The target is a Rieske 2Fe-2S domain-containing protein from Myxococcota: MPLRVRVCRIADVPVGEIRAFTVRGVTWPVIVVYVDGELVAVPGVCPHEDVALADGYLDGQAIICPAHAYRFDLHTGRCRHDAGLELRRYPITVIGDEIWVDLL

The starting binder is a nanobody (VHH): EVQLVESGGGLVQPGGSLTLSCAASGFTIDDYISAWYRQAPGKKRELVAGITDEVNINYMDSVKGRFTISRDNAKNSVYLQMNSLRAEDTAVYYCAALLLQFRGIIEYWGQGTLVTVSS

Predicted complex (target, then binder):
């Protein structure tokens, strides 16, 4: 079984906004967002540069990094601007009203 | 200088109980994800339970309701209370402390303690 951690409650996830959450023992925040009515969890750090993705914004199915406007597709994790970059997506398990993610 | 030392393993009959202890030295266990893993002969090591804080505790399905992970930050220690033990719980149990980094993992592991569940 993977290492699974509680990140937030379902009610903590705003629609159309980026919210990052911290977990003890994890040195970067986890972003949870809605994409087409589906929950998606990603690291809150831009793979291109070490900047906070929560300071960016959502555009359709993508999250946009604030530094150089690098665009990451939230369904695939692929970067529009650099095929060598990928935004990891964490598997989500919903238990009651809680959102758990697989980090390992 | 960094150590995790497990204790409390042994031979126990089915339905019995054991408490495993893990004492950490050289670092503060509260800053880490604490976990118990186990490895049965011929099998891969598997996660049994993990704790990051008192509301962030996870168990493998087969031990839910029987095992309880806990952490005592004042004693810098992690525990695994194992109740209603079954033969399938026979394994070497390892304490681990994990700090997840964006580009890697800091892992500390104990030497393991053997739990044998047998009639």

The site spans the target's N-terminal segment (Met1 to Arg6), the loop from Arg24 to Trp28, a patch around Val45, and the C-terminal Leu103 and Leu104. The binder meets it with all three variable loops (CDR1, CDR2 and CDR3) and part of its framework. Numbering runs sequentially along each chain, without an antibody scheme. Every structure, gain, loss and tie described here is computed rather than measured.

## Mutant 1

What happens with arginine in place of the binder's Ile33 in CDR1, plus leucine in place of Val55 and valine in place of Ile57 in CDR2?

Prediction: A large loss, with no reliable pose. Ile33 lies against target Leu3 and Gly25, while the other two only graze the target. A charge at that nonpolar contact is a plausible cause, though the swap is not isolated.

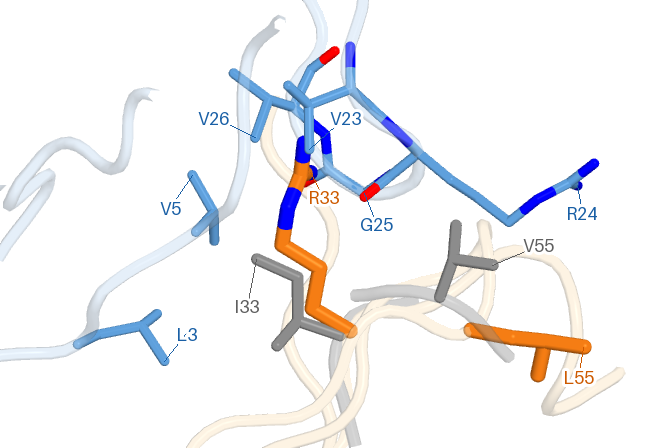
Arginine at 33 and leucine at 55 are overlaid on the earlier pose near target Leu3, Val5 and Gly25, with old side chains gray, new ones orange and target residues blue. These views use one predicted model apiece and draw its polar contacts as dashes; a bond that most other predictions lack is treated as absent in the text.

## Mutant 2

How does CDR1 fare with aspartate in place of Tyr32 and glutamate in place of Ile33?

Prediction: A loss. The binder adopts a different pose, in which both acids hydrogen-bond to target Thr27 and Glu33 rests against target Leu103. These contacts apparently fail to compensate for the isoleucine's fit against target Leu3 and Gly25.

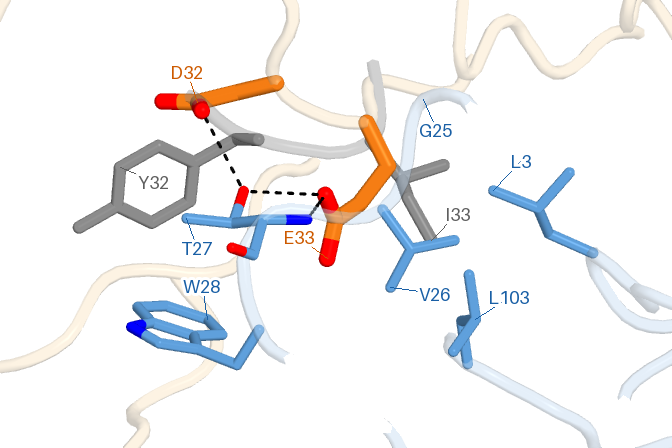
Aspartate at 32 and glutamate at 33 appear near target Thr27 and Leu103, with the old binder overlaid on the new pose.

## Mutant 3

What follows from tyrosine in place of Asp30 (CDR1), leucine in place of Asn56 (CDR2) and tyrosine in place of Leu100 (CDR3)?

Prediction: The predicted loss is large, and no dependable pose emerges. In the running best, Asp30 forms a salt bridge with target Arg24, Asn56 hydrogen-bonds to the backbone of target Arg6, and Leu100 pairs its backbone with target Gly25 and Thr27. Disturbing any of these could be responsible.

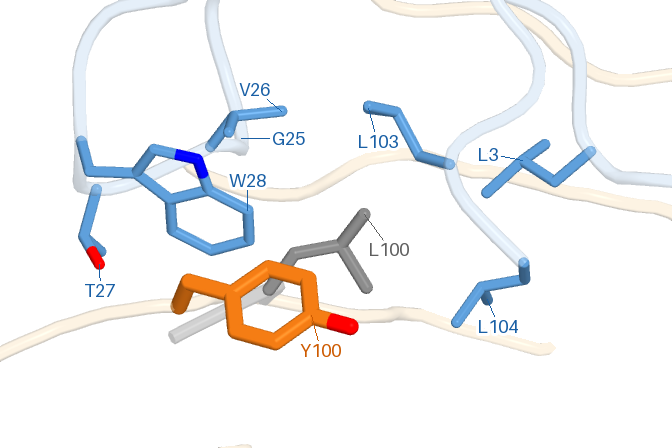
Tyrosine at 100 is overlaid on the earlier pose among target Val26, Trp28, Leu103 and Leu104.

## Mutant 4

What does tryptophan in place of Gln101 do in CDR3?

Prediction: Essentially no change, so the starting design remains the running best. The glutamine skims target Thr27 and Trp28, whereas the larger ring settles against Thr27. Meanwhile, binder Phe102 trades target Trp28 and Pro43 for Glu49, and binder Thr52 meets target Arg24. The exchanges seem to cancel.

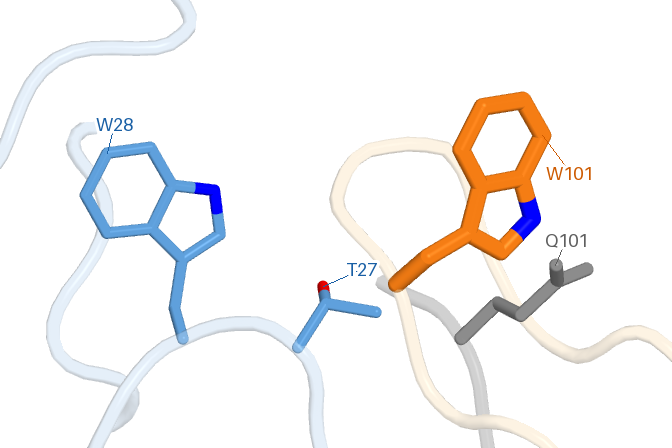
Tryptophan at 101 is shown with target Thr27 and Trp28.

## Mutant 5

What comes of alanine in place of both Thr52 and Ile57 in CDR2, with serine in place of Phe102 in CDR3?

Prediction: A large gain, making this the running best. Phe102 lies against target Trp28, Pro43 and Val45; serine keeps the Val45 contact and adds a hydrogen bond to target Asp50. A small hydroxyl side chain may suit this partly acidic edge, even though binder Leu99 and Leu100 give up some packing. Positions 52 and 57 stay marginal contacts, but their share of the gain cannot be separated.

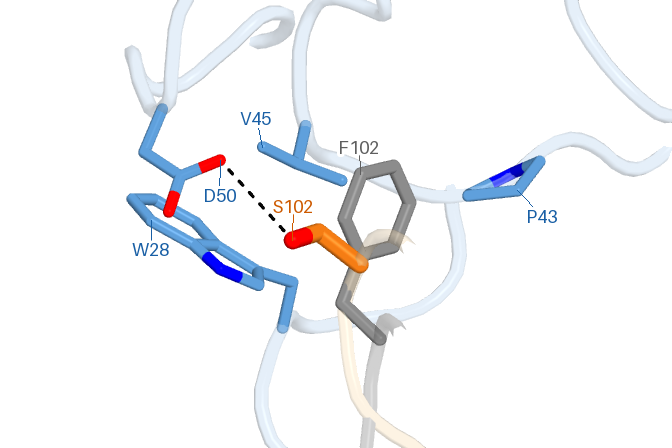
Serine at 102 is shown with target Trp28, Pro43, Val45 and Asp50.

## Mutant 6

How does the binder respond to glycine in place of Asn58 and aspartate in place of Tyr59 (CDR2), plus isoleucine in place of Leu99 (CDR3)?

Prediction: A large loss, leaving the binder without a trustworthy placement. Leu99 rests on target Gly25, while Asn58 and Tyr59 only brush the N-terminal region. These contacts explain little; flexible glycine, added charge or branching near the backbone might unsettle the loops.

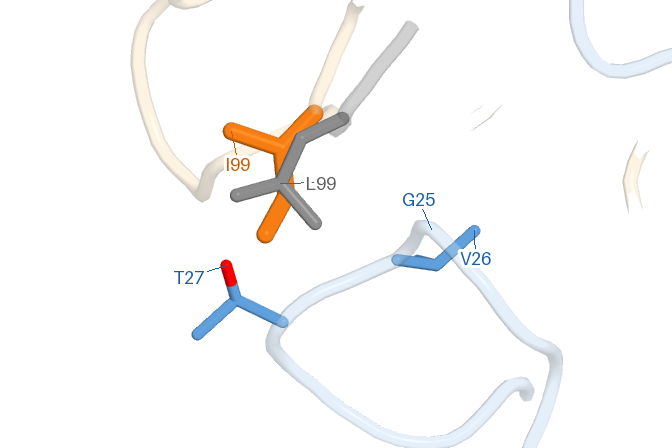
Isoleucine at 99 is shown with target Gly25, Val26 and Thr27.

## Mutant 7

What is the effect of glycine in place of Asp30, aspartate in place of Asn58 and arginine in place of Ser102, one swap per CDR?

Prediction: Together they give a predicted loss. Arg102 forms a salt bridge with target Asp50, but binder Arg103 loses its own bridge to that residue. The bridge from position 30 to target Arg24 also goes, and binder Ile105 leaves target Leu104. The new charge pair thus appears merely to replace an existing one.

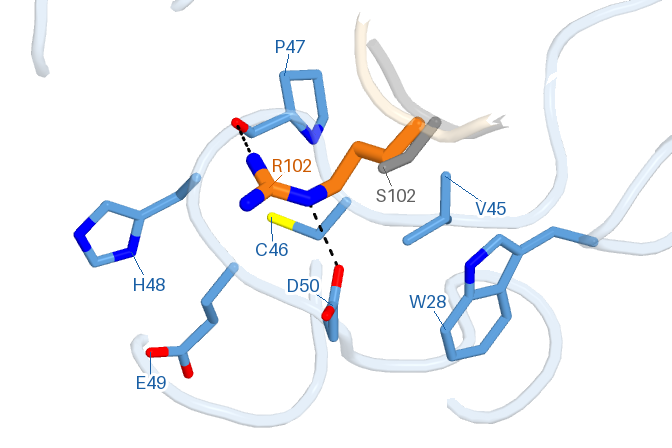
Arginine at 102 is shown with target Val45, Pro47, Glu49 and Asp50.

## Mutant 8

What if CDR3 carries asparagine in place of Leu99 and methionine in place of Arg103?

Prediction: A large loss, with no convincing pose. Asparagine puts a polar amide where leucine covers target Gly25, and neutral methionine cannot keep the salt bridge to target Asp50. Either or both may matter.

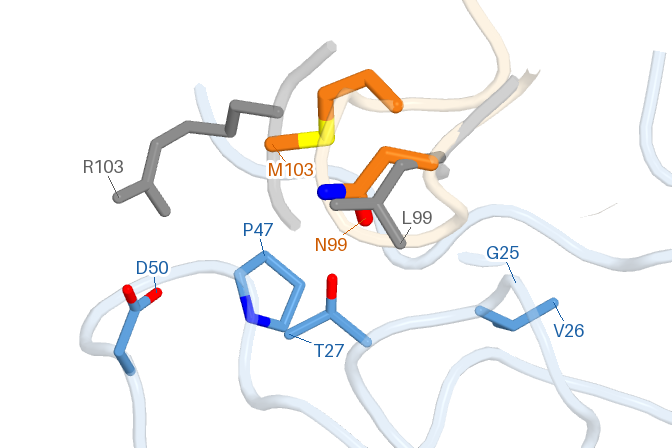
Asparagine at 99 and methionine at 103 are overlaid on the earlier pose near target Gly25 and Asp50.

## Mutant 9

How do glycine in place of Asp30 and aspartate in place of Asn58 fare alongside valine in place of CDR3's Ile105?

Prediction: This combination brings a large predicted loss. Gly30 hydrogen-bonds to target Arg24 through its backbone but offers no charge, and Asp58 only skims the target's N-terminal segment. The shorter valine loses steady contact with target Leu104, suggesting that reach matters at 105, although that swap is not tested alone.

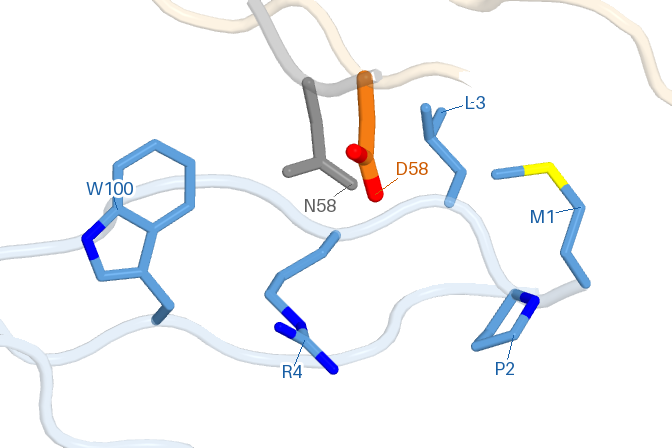
Aspartate at 58 is shown with target Met1 to Arg4 and Trp100.

## Mutant 10

What results from tryptophan in place of Gly50 and aspartate in place of Asn58 in CDR2, with valine in place of Arg103 in CDR3?

Prediction: A loss. Where glycine hardly reaches target Leu3, tryptophan spreads over Met1, Leu3, Arg4 and Val5, and binder Asp58 also meets Met1. However, the framework's Leu47 and Met60 lose their respective contacts with target Leu3 and Met1, and valine cannot bridge to target Asp50. The added bulk may displace useful packing.

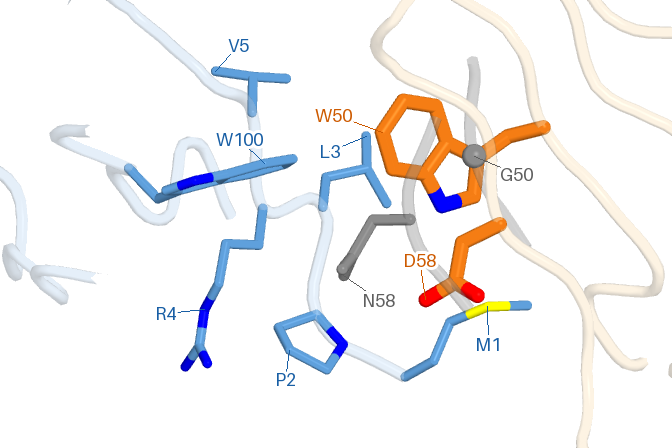
Tryptophan at 50 and aspartate at 58 are shown with target Met1 to Val5.

## Mutant 11

What does aspartate in place of Asn58 do alone?

Prediction: A large loss. The aspartate engages more closely than asparagine, touching target Met1 and hydrogen-bonding to the backbone of Arg4. Yet binder Leu47, Arg103 and Ile105 lose their respective contacts with target Leu3, Asp50 and Leu104. The local fit seems to come at the expense of the wider interface, and the new charge finds no salt bridge.

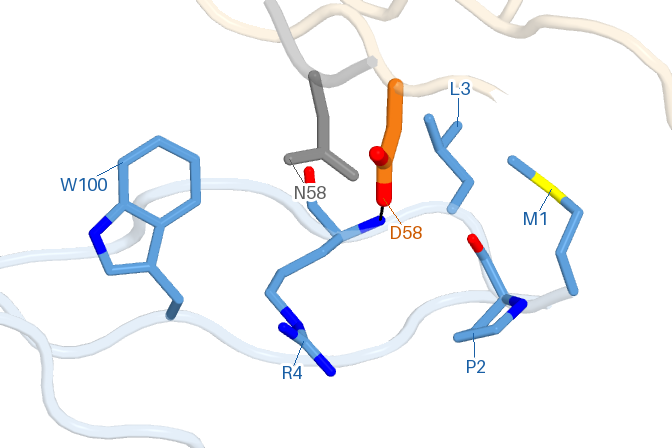
Aspartate at 58 is shown with target Met1, Leu3 and Arg4.

## Mutant 12

What happens with arginine in place of Asp30 and glycine in place of Asp31 (CDR1), plus serine in place of Ala52 (CDR2)?

Prediction: The result is a predicted loss. Arg30 still touches target Arg24, but two positive charges now stand where a salt bridge was, a likely cost. Gly31 gains a backbone hydrogen bond with target Gly25, and position 52 remains peripheral.

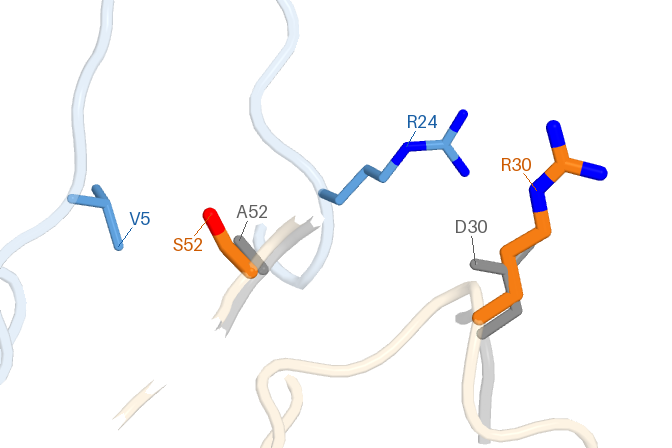
Arginine at 30 and serine at 52 are shown with target Val5 and Arg24.

## Mutant 13

How does CDR3 fare with phenylalanine in place of Leu98 and leucine in place of Gln101?

Prediction: A gain, and both swaps join the running best. Leu98 scarcely reaches target Leu3 and Leu104, whereas the aromatic ring lies against both. Binder Asn58 also settles on target Trp100, and the backbone of binder Val55 hydrogen-bonds to target Arg6. Position 101 still only grazes target Thr27, so better hydrophobic filling at 98 is the likelier, though unproven, explanation.

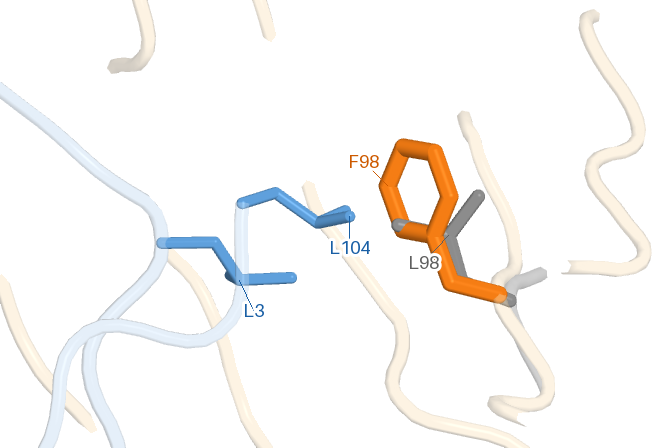
Phenylalanine at 98 is shown with target Leu3 and Leu104.

## Mutant 14

What comes of an aromatic swap in each CDR: tyrosine in place of Asp30, tryptophan in place of Asn58 and tyrosine in place of Ser102?

Prediction: A loss, with a shifted pose. Tyr102 contacts target Trp28, Pro43 and Val45 but lacks serine's bond to Asp50. Trp58 reaches target Leu3 as binder Ile33 and Leu47 leave it, and binder Asp31 takes over the bridge to target Arg24. The large rings may push established contacts aside.

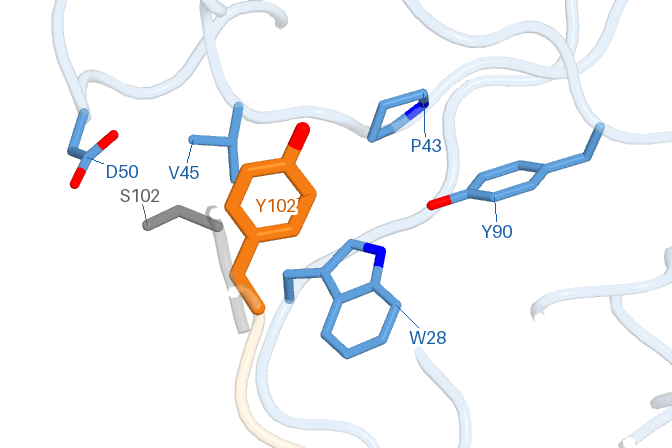
Tyrosine at 102 is shown with target Trp28, Pro43, Val45 and Asp50.

## Mutant 15

What does aspartate in place of CDR2's Asn58 do in the current running best?

Prediction: A gain, and the swap is carried forward. Asp58 keeps the contact with target Trp100 and forms a salt bridge with target Arg4. This apparently outweighs two lost hydrogen bonds and the approach of binder Lys64 to the same arginine. The identical swap gives a large predicted loss in mutant 11, so Phe98, Leu101 or both may position the binder to use the charge.

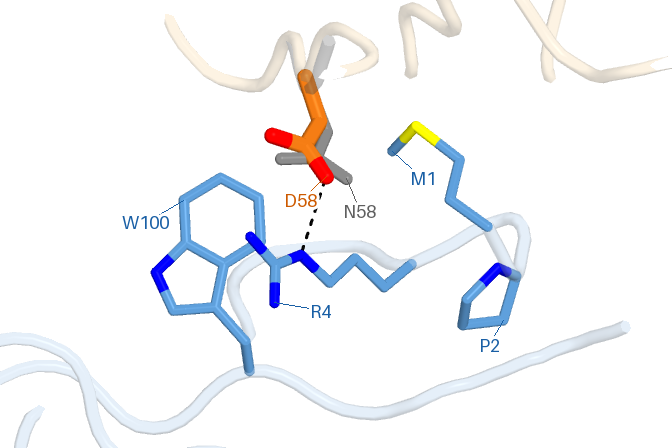
Aspartate at 58 is shown with target Arg4 and Trp100.

## Mutant 16

What is the effect of asparagine in place of Leu100 in CDR3?

Prediction: The swap causes a large predicted loss. Leucine nestles against target Val26 and Leu103 while its backbone pairs with Gly25 and Thr27. Asparagine instead hydrogen-bonds to target Arg88 and the backbone of Leu103, and binder Asp58 loses its bridge to target Arg4. The nonpolar side chain probably holds the backbone pairing in register.

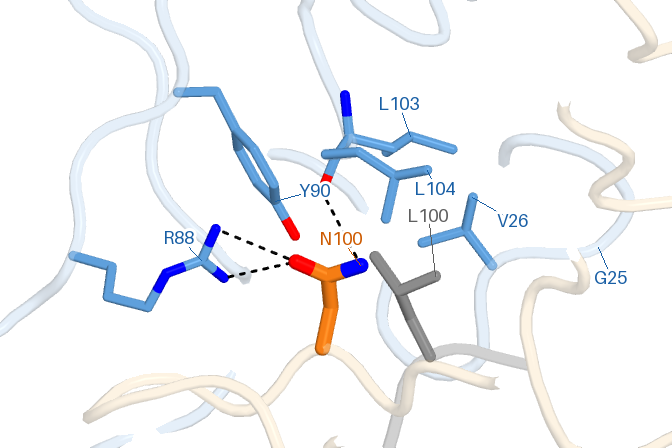
Asparagine at 100 is shown with target Val26, Arg88 and Leu103.

## The overall best

Mutant 15 is the overall best, with a large predicted gain over the start: EVQLVESGGGLVQPGGSLTLSCAASGFTIDDYISAWYRQAPGKKRELVAGIADEVNADYMDSVKGRFTISRDNAKNSVYLQMNSLRAEDTAVYYCAAFLLLSRGIIEYWGQGTLVTVSS

It carries Ala52, Ala57, Asp58, Phe98, Leu101 and Ser102.

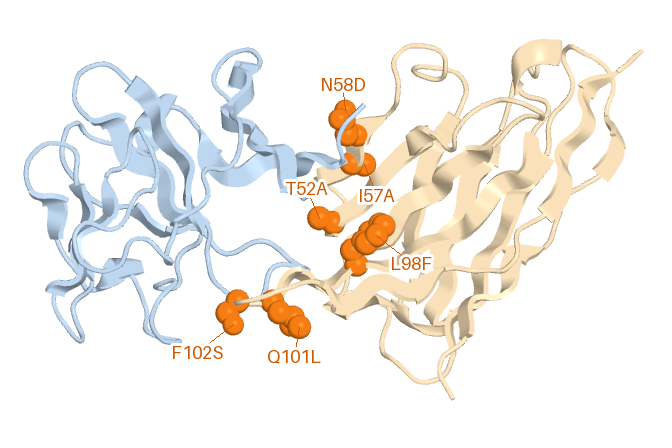
The final complex shows the target in pale blue, the binder in pale orange and the side chains that differ from the start as orange spheres.

## What this target wants

The predictions favor a nonpolar center. Binder Leu100 sits against target Val26 and Leu103, with its backbone paired to the target loop. Binder Ile33, Leu47, Phe98, Leu99 and Ile105 together cover target Leu3, Gly25 and Leu104.

Around that center, they favor matched polar partners: Asp30 for target Arg24, Asn56 for the backbone of target Arg6, and small Ser102 with positive Arg103 for target Asp50. Aspartate at 58 is favored only where it pairs with target Arg4. Most of these preferences are inferred from combined swaps.

The predictions argue against polar or charged side chains in the center, a positive charge facing target Arg24, and bulky residues that make new contacts by displacing existing ones.